# Side-chain replacements in a minibinder against a phage head completion protein

The target is a phage head completion protein from Clostridium.

Target sequence: MELIQKQMLRGDYMLITNQLNQRAELWGMIEFKNELEETDIKEDRIKDLVYCNILPQSVVKTSTPISEGYEYTHRFKVRLKSIENPKLDMFFIFKEQKFSFKYWEPDYKNNEFLYIFCELKLE

Starting binder: QEEEDEDELSALEEVYDMAQFHADNMAFLLEKAVEKGDLEKFKKTIRYFARKFRNIAEFIEEELEQ

Folding the sequences together gives this model.
Amino acid sequence: MELIQKQMLRGDYMLITNQLNQRAELWGMIEFKNELEETDIKEDRIKDLVYCNILPQSVVKTSTPISEGYEYTHRFKVRLKSIENPKLDMFFIFKEQKFSFKYWEPDYKNNEFLYIFCELKLE
Amino acid sequence: QEEEDEDELSALEEVYDMAQFHADNMAFLLEKAVEKGDLEKFKKTIRYFARKFRNIAEFIEEELEQ
Repeated sequence: MELIQKQMLRGDYMLITNQLNQRAELWGMIEFKNELEETDIKEDRIKDLVYCNILPQSVVKTSTPISEGYEYTHRFKVRLKSIENPKLDMFFIFKEQKFSFKYWEPDYKNNEFLYIFCELKLE
Repeated sequence: QEEEDEDELSALEEVYDMAQFHADNMAFLLEKAVEKGDLEKFKKTIRYFARKFRNIAEFIEEELEQ
């Protein structure tokens, strides 16, 4: 950890704490040709690395009532371009745990970030 | 020498971060299960995290002392 980075934390604490410095894998359903040459689907890794920031539900406060219809445990913040078409069959692998996509919304400010609300799967 | 010490410290910090993350998640999910009176969810959560902590302990034993 660089000394300069630590000293800057005091001056830009909110920006640095929101930095996307955690790493997760993105998984989902992809199409492939099976042994009968028919189009089929399988669960596979879509991206080896998505930079993110993860917060537990107990820390997240949202102004939208959408959380009433969705049980989630964690919120992932990612760059909007890193996941261009989120789907309900997608999940993150982070620290050897599976986080299934439940809901997502862009960050209203500047549209650079995407929030993905996930449920930790106990598999 | 100091570079090797920083790498070892970084690996130990990763183990600490993993363990802390699992512990926090277990506490949160167990609390939710108790609030809902959901015994099956409570048991499932305990079994899941018991496995996760066992894996961490095995990693520690293999990497740090043999």

Every gain, loss or lack of change described here, like every structure, is a computational estimate and not a measurement.

1. We begin with Phe21Trp + Leu29Val, in the binder's first helix. Phe21 sits against the target's His74, Phe94, Lys95, Gln97 and Phe99, while Leu29 grazes its Thr73, Leu120 and Leu122. By the model, this design is less likely to bind than the parent, meaning the best design so far. No reliable pose emerges, but tryptophan may be too bulky here.

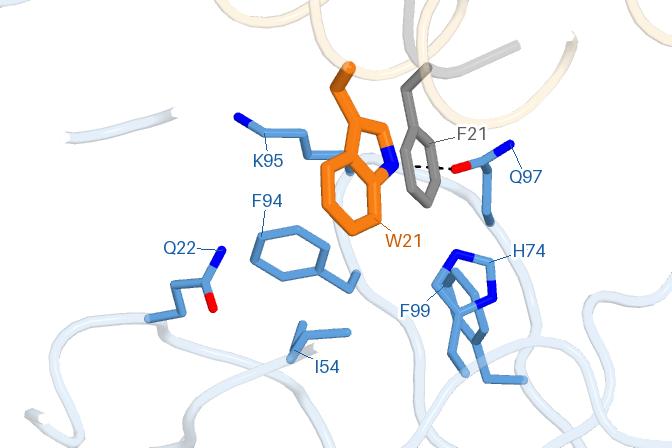
Phe21Trp near target His74, Phe94 and Phe99, with the old side chain gray, the new one orange and target residues blue. In every panel, a dashed line is a polar contact in that particular model; the text follows the consensus of the predictions, so the two can differ.

2. Next comes Phe21Tyr + Lys36Gln, changing the same ring and a lysine that pairs with target Glu71. Binding becomes far less likely, and the model cannot place the binder reliably. Burying a hydroxyl, losing the salt bridge, or both could be responsible.

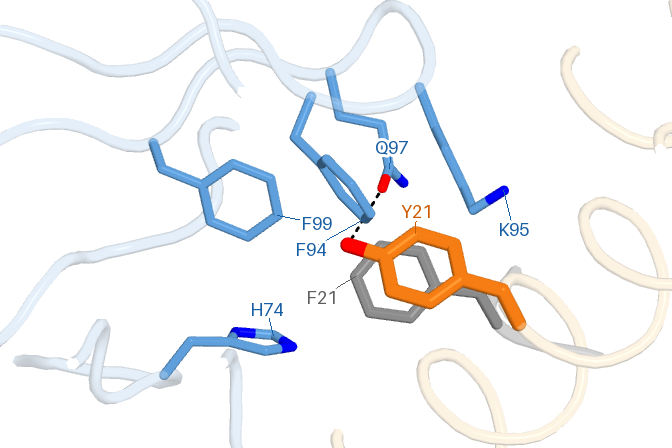
Phe21Tyr among target His74, Phe94 and Phe99.

3. Phe21Leu + Tyr48Arg reaches into the second helix, where Tyr48 hydrogen-bonds to target Gln97 and rests against Leu122 and Glu123. The model finds this design far less likely to bind. Its position is uncertain; plausibly, neither replacement reproduces the flat surface of an aromatic ring.

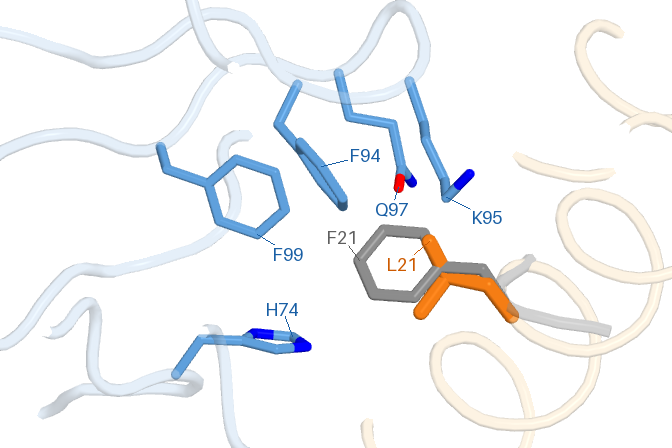
Phe21Leu, overlaid on the parent's pose, near target Phe94 and Phe99.

4. Leu29Ala + Lys36Glu + Lys52Ile changes the lightly touching leucine, the partner of target Glu71, and a lysine that hydrogen-bonds to the backbone of target Glu96. Binding is predicted to be much less likely. There is no dependable pose, but glutamate could repel Glu71, and an isoleucine side chain cannot donate a hydrogen bond.

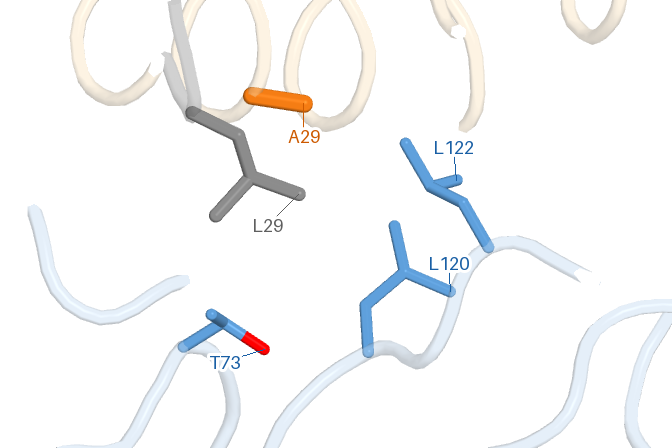
Leu29Ala beside target Thr73, Leu120 and Leu122.

5. In Met18Lys + Tyr48Thr, the methionine lies against target Lys95 and Glu96, and the tyrosine bonds to Gln97. This design is far less likely to bind, by the model, and has no clear placement. Threonine is probably too short to reach the tyrosine's partners, though the new lysine may contribute.

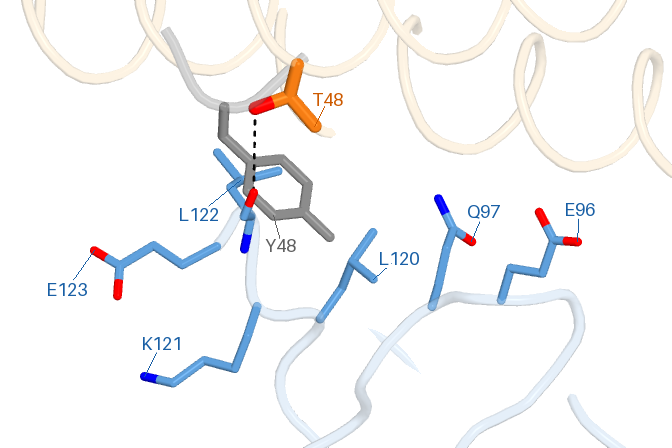
Tyr48Thr facing target Gln97, Leu122 and Glu123.

6. Phe21Ile + His22Tyr alters two neighbors that both touch target Gln97, the histidine also through a hydrogen bond. The modelled chance of binding falls sharply. With no trustworthy pose, we can only suspect that branched isoleucine fits the ring's site poorly or that tyrosine crowds its surroundings.

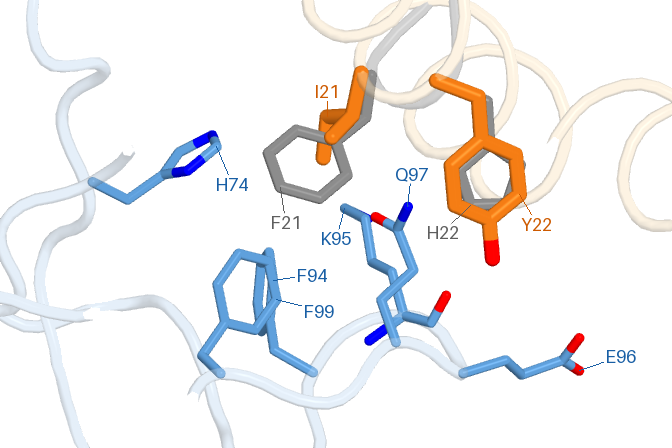
Phe21Ile + His22Tyr, overlaid on the parent's pose, near target Phe94, Lys95 and Gln97.

7. Asp5Pro + His22Tyr changes an aspartate with no lasting target contact and the histidine bonded to target Gln97. The model makes this design far more likely to bind, and it becomes the parent. Tyr22 still lies against Gln97 but hydrogen-bonds to the backbone of target Lys95, while binder Phe21 loses touch with Gln97. Tyrosine's longer reach is a plausible cause, although the proline's share is unknown. This also points to Ile21 as the likelier problem in design 6.

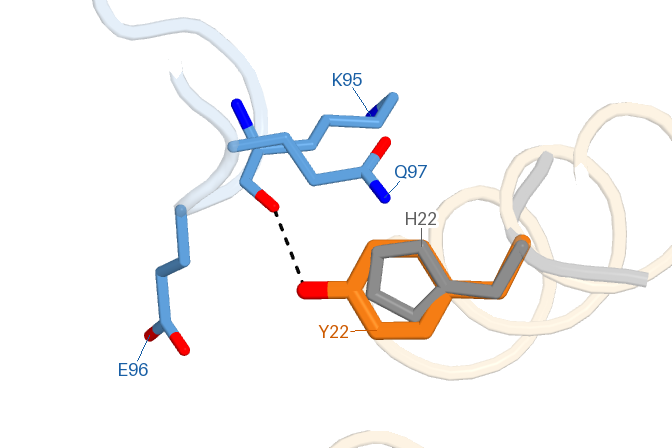
His22Tyr alongside target Lys95, Glu96 and Gln97.

8. In Glu3Asp + Ala27Gly + Lys32Ile, the first two positions have no stable contact, and Lys32 only brushes target Gln57. Binding is more likely by the model, so all three replacements join the parent. Ile32 meets target Val60; binder Phe28 and Leu29 gain packing against target Pro56 and Thr73 respectively, while binder Asn25 leaves Leu120. The hydrophobic pairing with Val60 may explain the gain, but it is not tested alone.

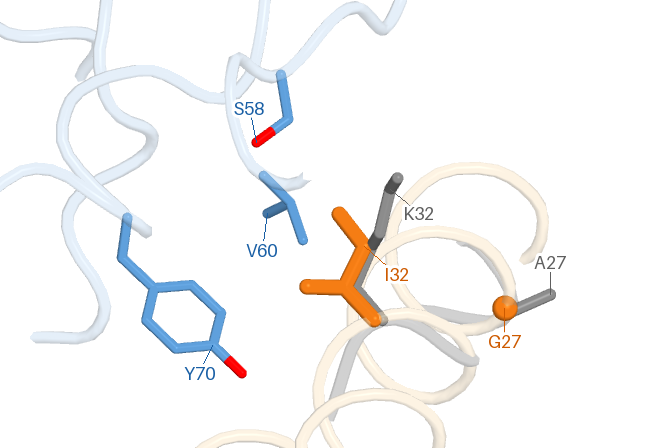
Lys32Ile + Ala27Gly with target Ser58, Val60 and Tyr70, the old binder overlaid on the new pose.

9. Now consider Met18Arg + Phe21Thr + Phe28Val. On the target, Met18 touches Lys95 and Glu96; Phe21 touches Phe94, Lys95 and Phe99; and Phe28 covers Pro56, Gln57, Ser58 and Thr73. The predicted likelihood of binding hardly moves, and the parent stays. Thr21 keeps only Lys95, and Val28 meets Pro56 and His74. New salt bridges, from Arg18 to target Glu96 and from binder Glu14 and Asp17 to Lys95, may offset the lost packing.

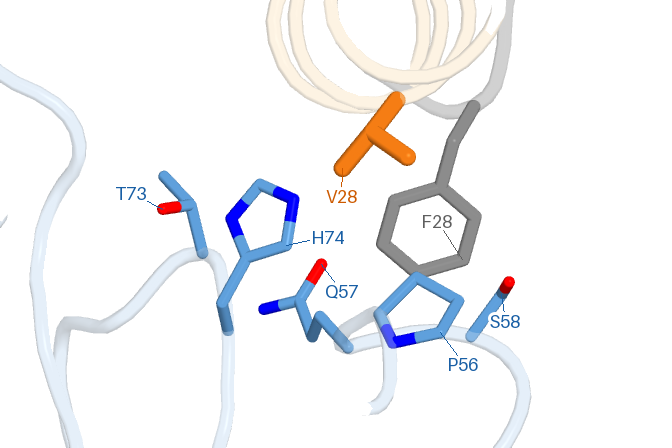
Phe28Val near target Pro56, Thr73 and His74.

10. Phe28His + Ala33Gln + Lys44Gln replaces the ring over target Pro56, an alanine without a steady partner, and a lysine against target Leu122. By the model, it is about as likely to bind as the parent, which we keep. His28 retains only Pro56, and Gln44 still meets Leu122, suggesting that this contact needs no charge.

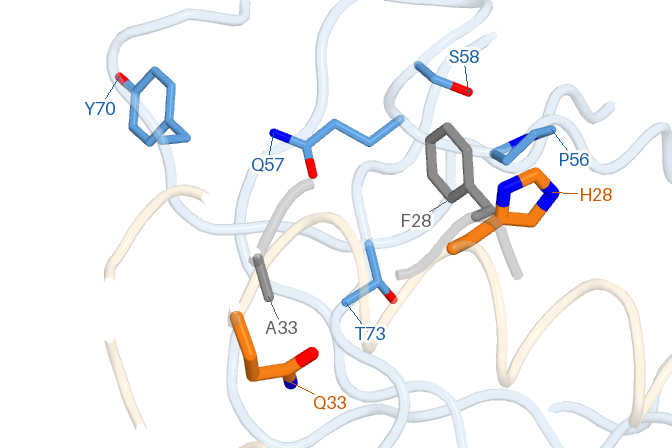
Phe28His + Ala33Gln with target Pro56, Tyr70 and Thr73.

11. Glu2Asn + Phe28Val changes the same ring and a loop residue with no regular target contact. The model sees essentially no change in the chance of binding, and neither is kept. Val28 holds only Pro56, while binder Asn25 and Leu29 settle against target Leu120, perhaps compensating.

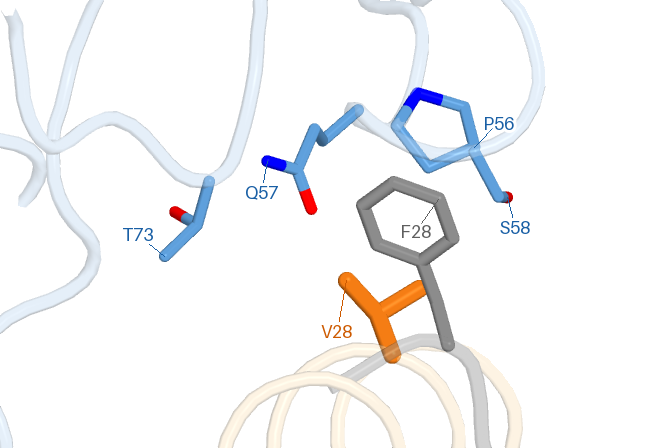
Phe28Val beside target Pro56, Gln57, Ser58 and Thr73.

12. Phe21Ser + Leu29Ile + Tyr48Gly involves side chains that touch target Phe94, Thr73 and Gln97 respectively. The result is far less likely to bind, by the model. No pose is convincing; stripping both rings probably removes too much packing, and glycine may also loosen the second helix.

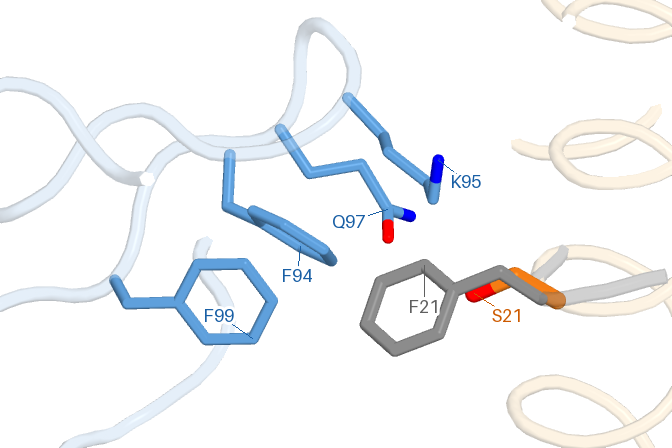
Phe21Ser, overlaid on the parent's pose, near target Phe94, Lys95 and Phe99.

13. Phe21Thr + Phe28Val + Glu35Lys replaces the rings on target Phe94 and Pro56, plus a glutamate lacking a stable contact. Binding is predicted to be about equally likely, leaving the parent in place. The binder shifts, with Thr21 on target Lys95 and Val28 on Pro56 and His74. Added packing of binder Leu29 against target Leu120 and Leu122 may make up for the smaller side chains.

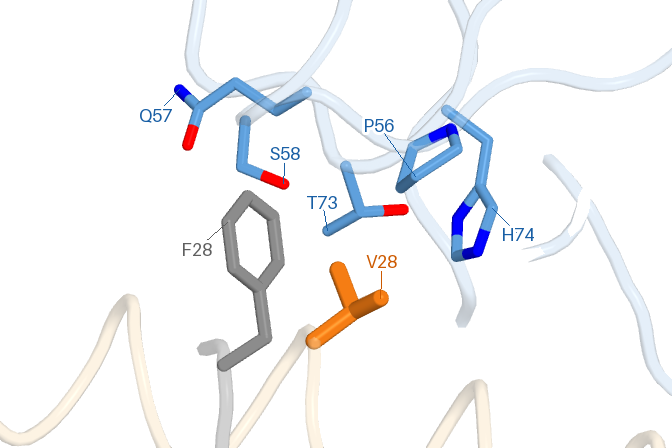
Phe28Val with target Pro56, Ser58 and His74.

14. Met18Arg + Phe21Thr + Ala57Glu changes two neighbors of target Lys95 and a second-helix alanine with no persistent contact. The model judges binding less likely. Arg18 bridges to target Glu96 and Thr21 keeps only Lys95, much as in design 9, so these contacts do not explain the drop. Either Glu57 or the pairing of Thr21 with Phe28 could matter.

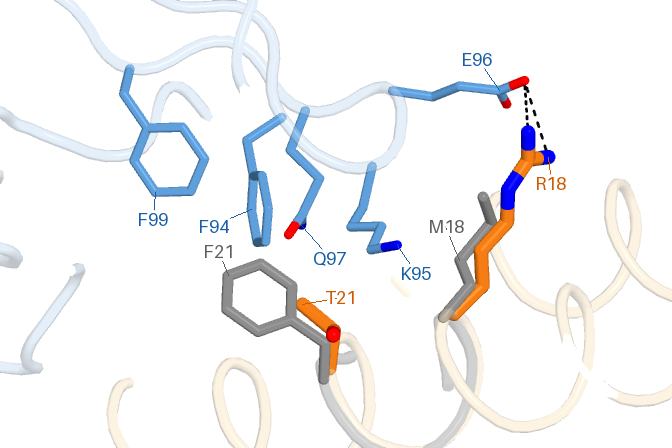
Phe21Thr + Met18Arg near target Phe94, Lys95 and Glu96.

15. In Leu29Gln + Ala33Tyr + Tyr48Phe, the leucine rests on target Thr73, the alanine has no steady partner, and the tyrosine bonds to target Gln97. Binding becomes far less likely in the model, with no reliable pose. Losing the tyrosine hydroxyl is one candidate cause; polarity at position 29 and bulk at 33 are others.

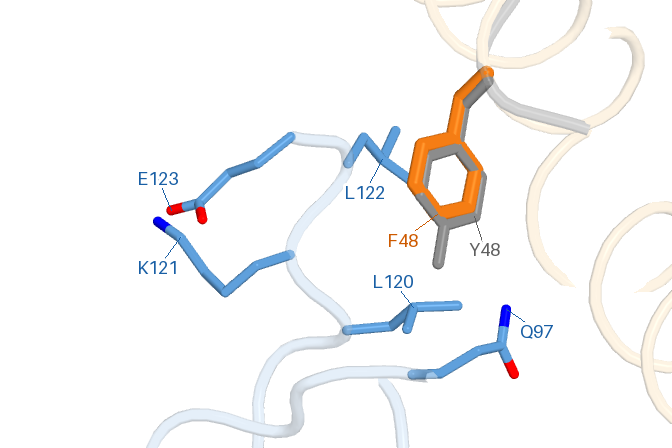
Tyr48Phe, overlaid on the parent's pose, near target Gln97, Leu122 and Glu123.

16. Met18Arg + Phe28Val revisits the methionine on target Lys95 and Glu96 and the ring over Pro56. By the model, binding is about as likely as before, and the parent remains. Arg18 keeps both neighbors and adds a salt bridge to Glu96, while Val28 only skims the target. The electrostatic gain may balance the thinner packing.

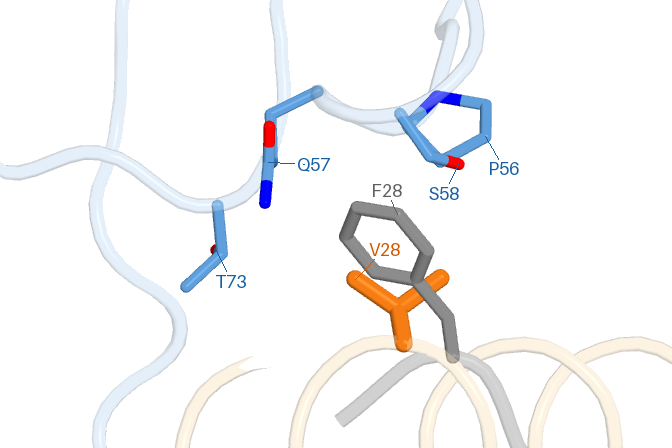
Phe28Val opposite target Pro56, Gln57, Ser58 and Thr73.

The best overall is design 8, carrying Glu3Asp + Asp5Pro + His22Tyr + Ala27Gly + Lys32Ile. By the model, it is far more likely to bind than the starting binder, and its interface is predicted with confidence.

Final binder: QEDEPEDELSALEEVYDMAQFYADNMGFLLEIAVEKGDLEKFKKTIRYFARKFRNIAEFIEEELEQ

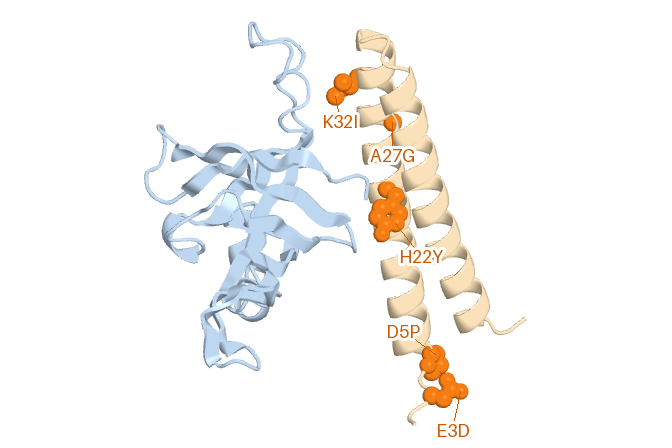
The final complex, with the target pale blue, the binder pale orange and side chains that differ from the start as orange spheres.

So what does this target want? On the binder's first helix, the predictions favor phenylalanine at 21 against target Phe94 and Phe99, tyrosine at 22 reaching the Lys95 backbone, and hydrophobic residues at 29 and 32 against Thr73 and Val60. Binder Asn25, never replaced, hydrogen-bonds to target His74 and Gln97. On the second helix, they favor keeping Tyr48 on target Gln97, with binder Arg51 and Lys52 bonding to the backbones of Glu123 and Glu96.

There is more freedom elsewhere: the model tolerates arginine at 18, valine or histidine at 28, and glutamine at 44, without a clear gain. It argues against replacing Tyr48, since every design that does so fares far worse, and against most changes to Phe21, where only threonine holds level, and only alongside Val28 in the improved parent. Because replacements always come in groups, these preferences for single positions remain inferences.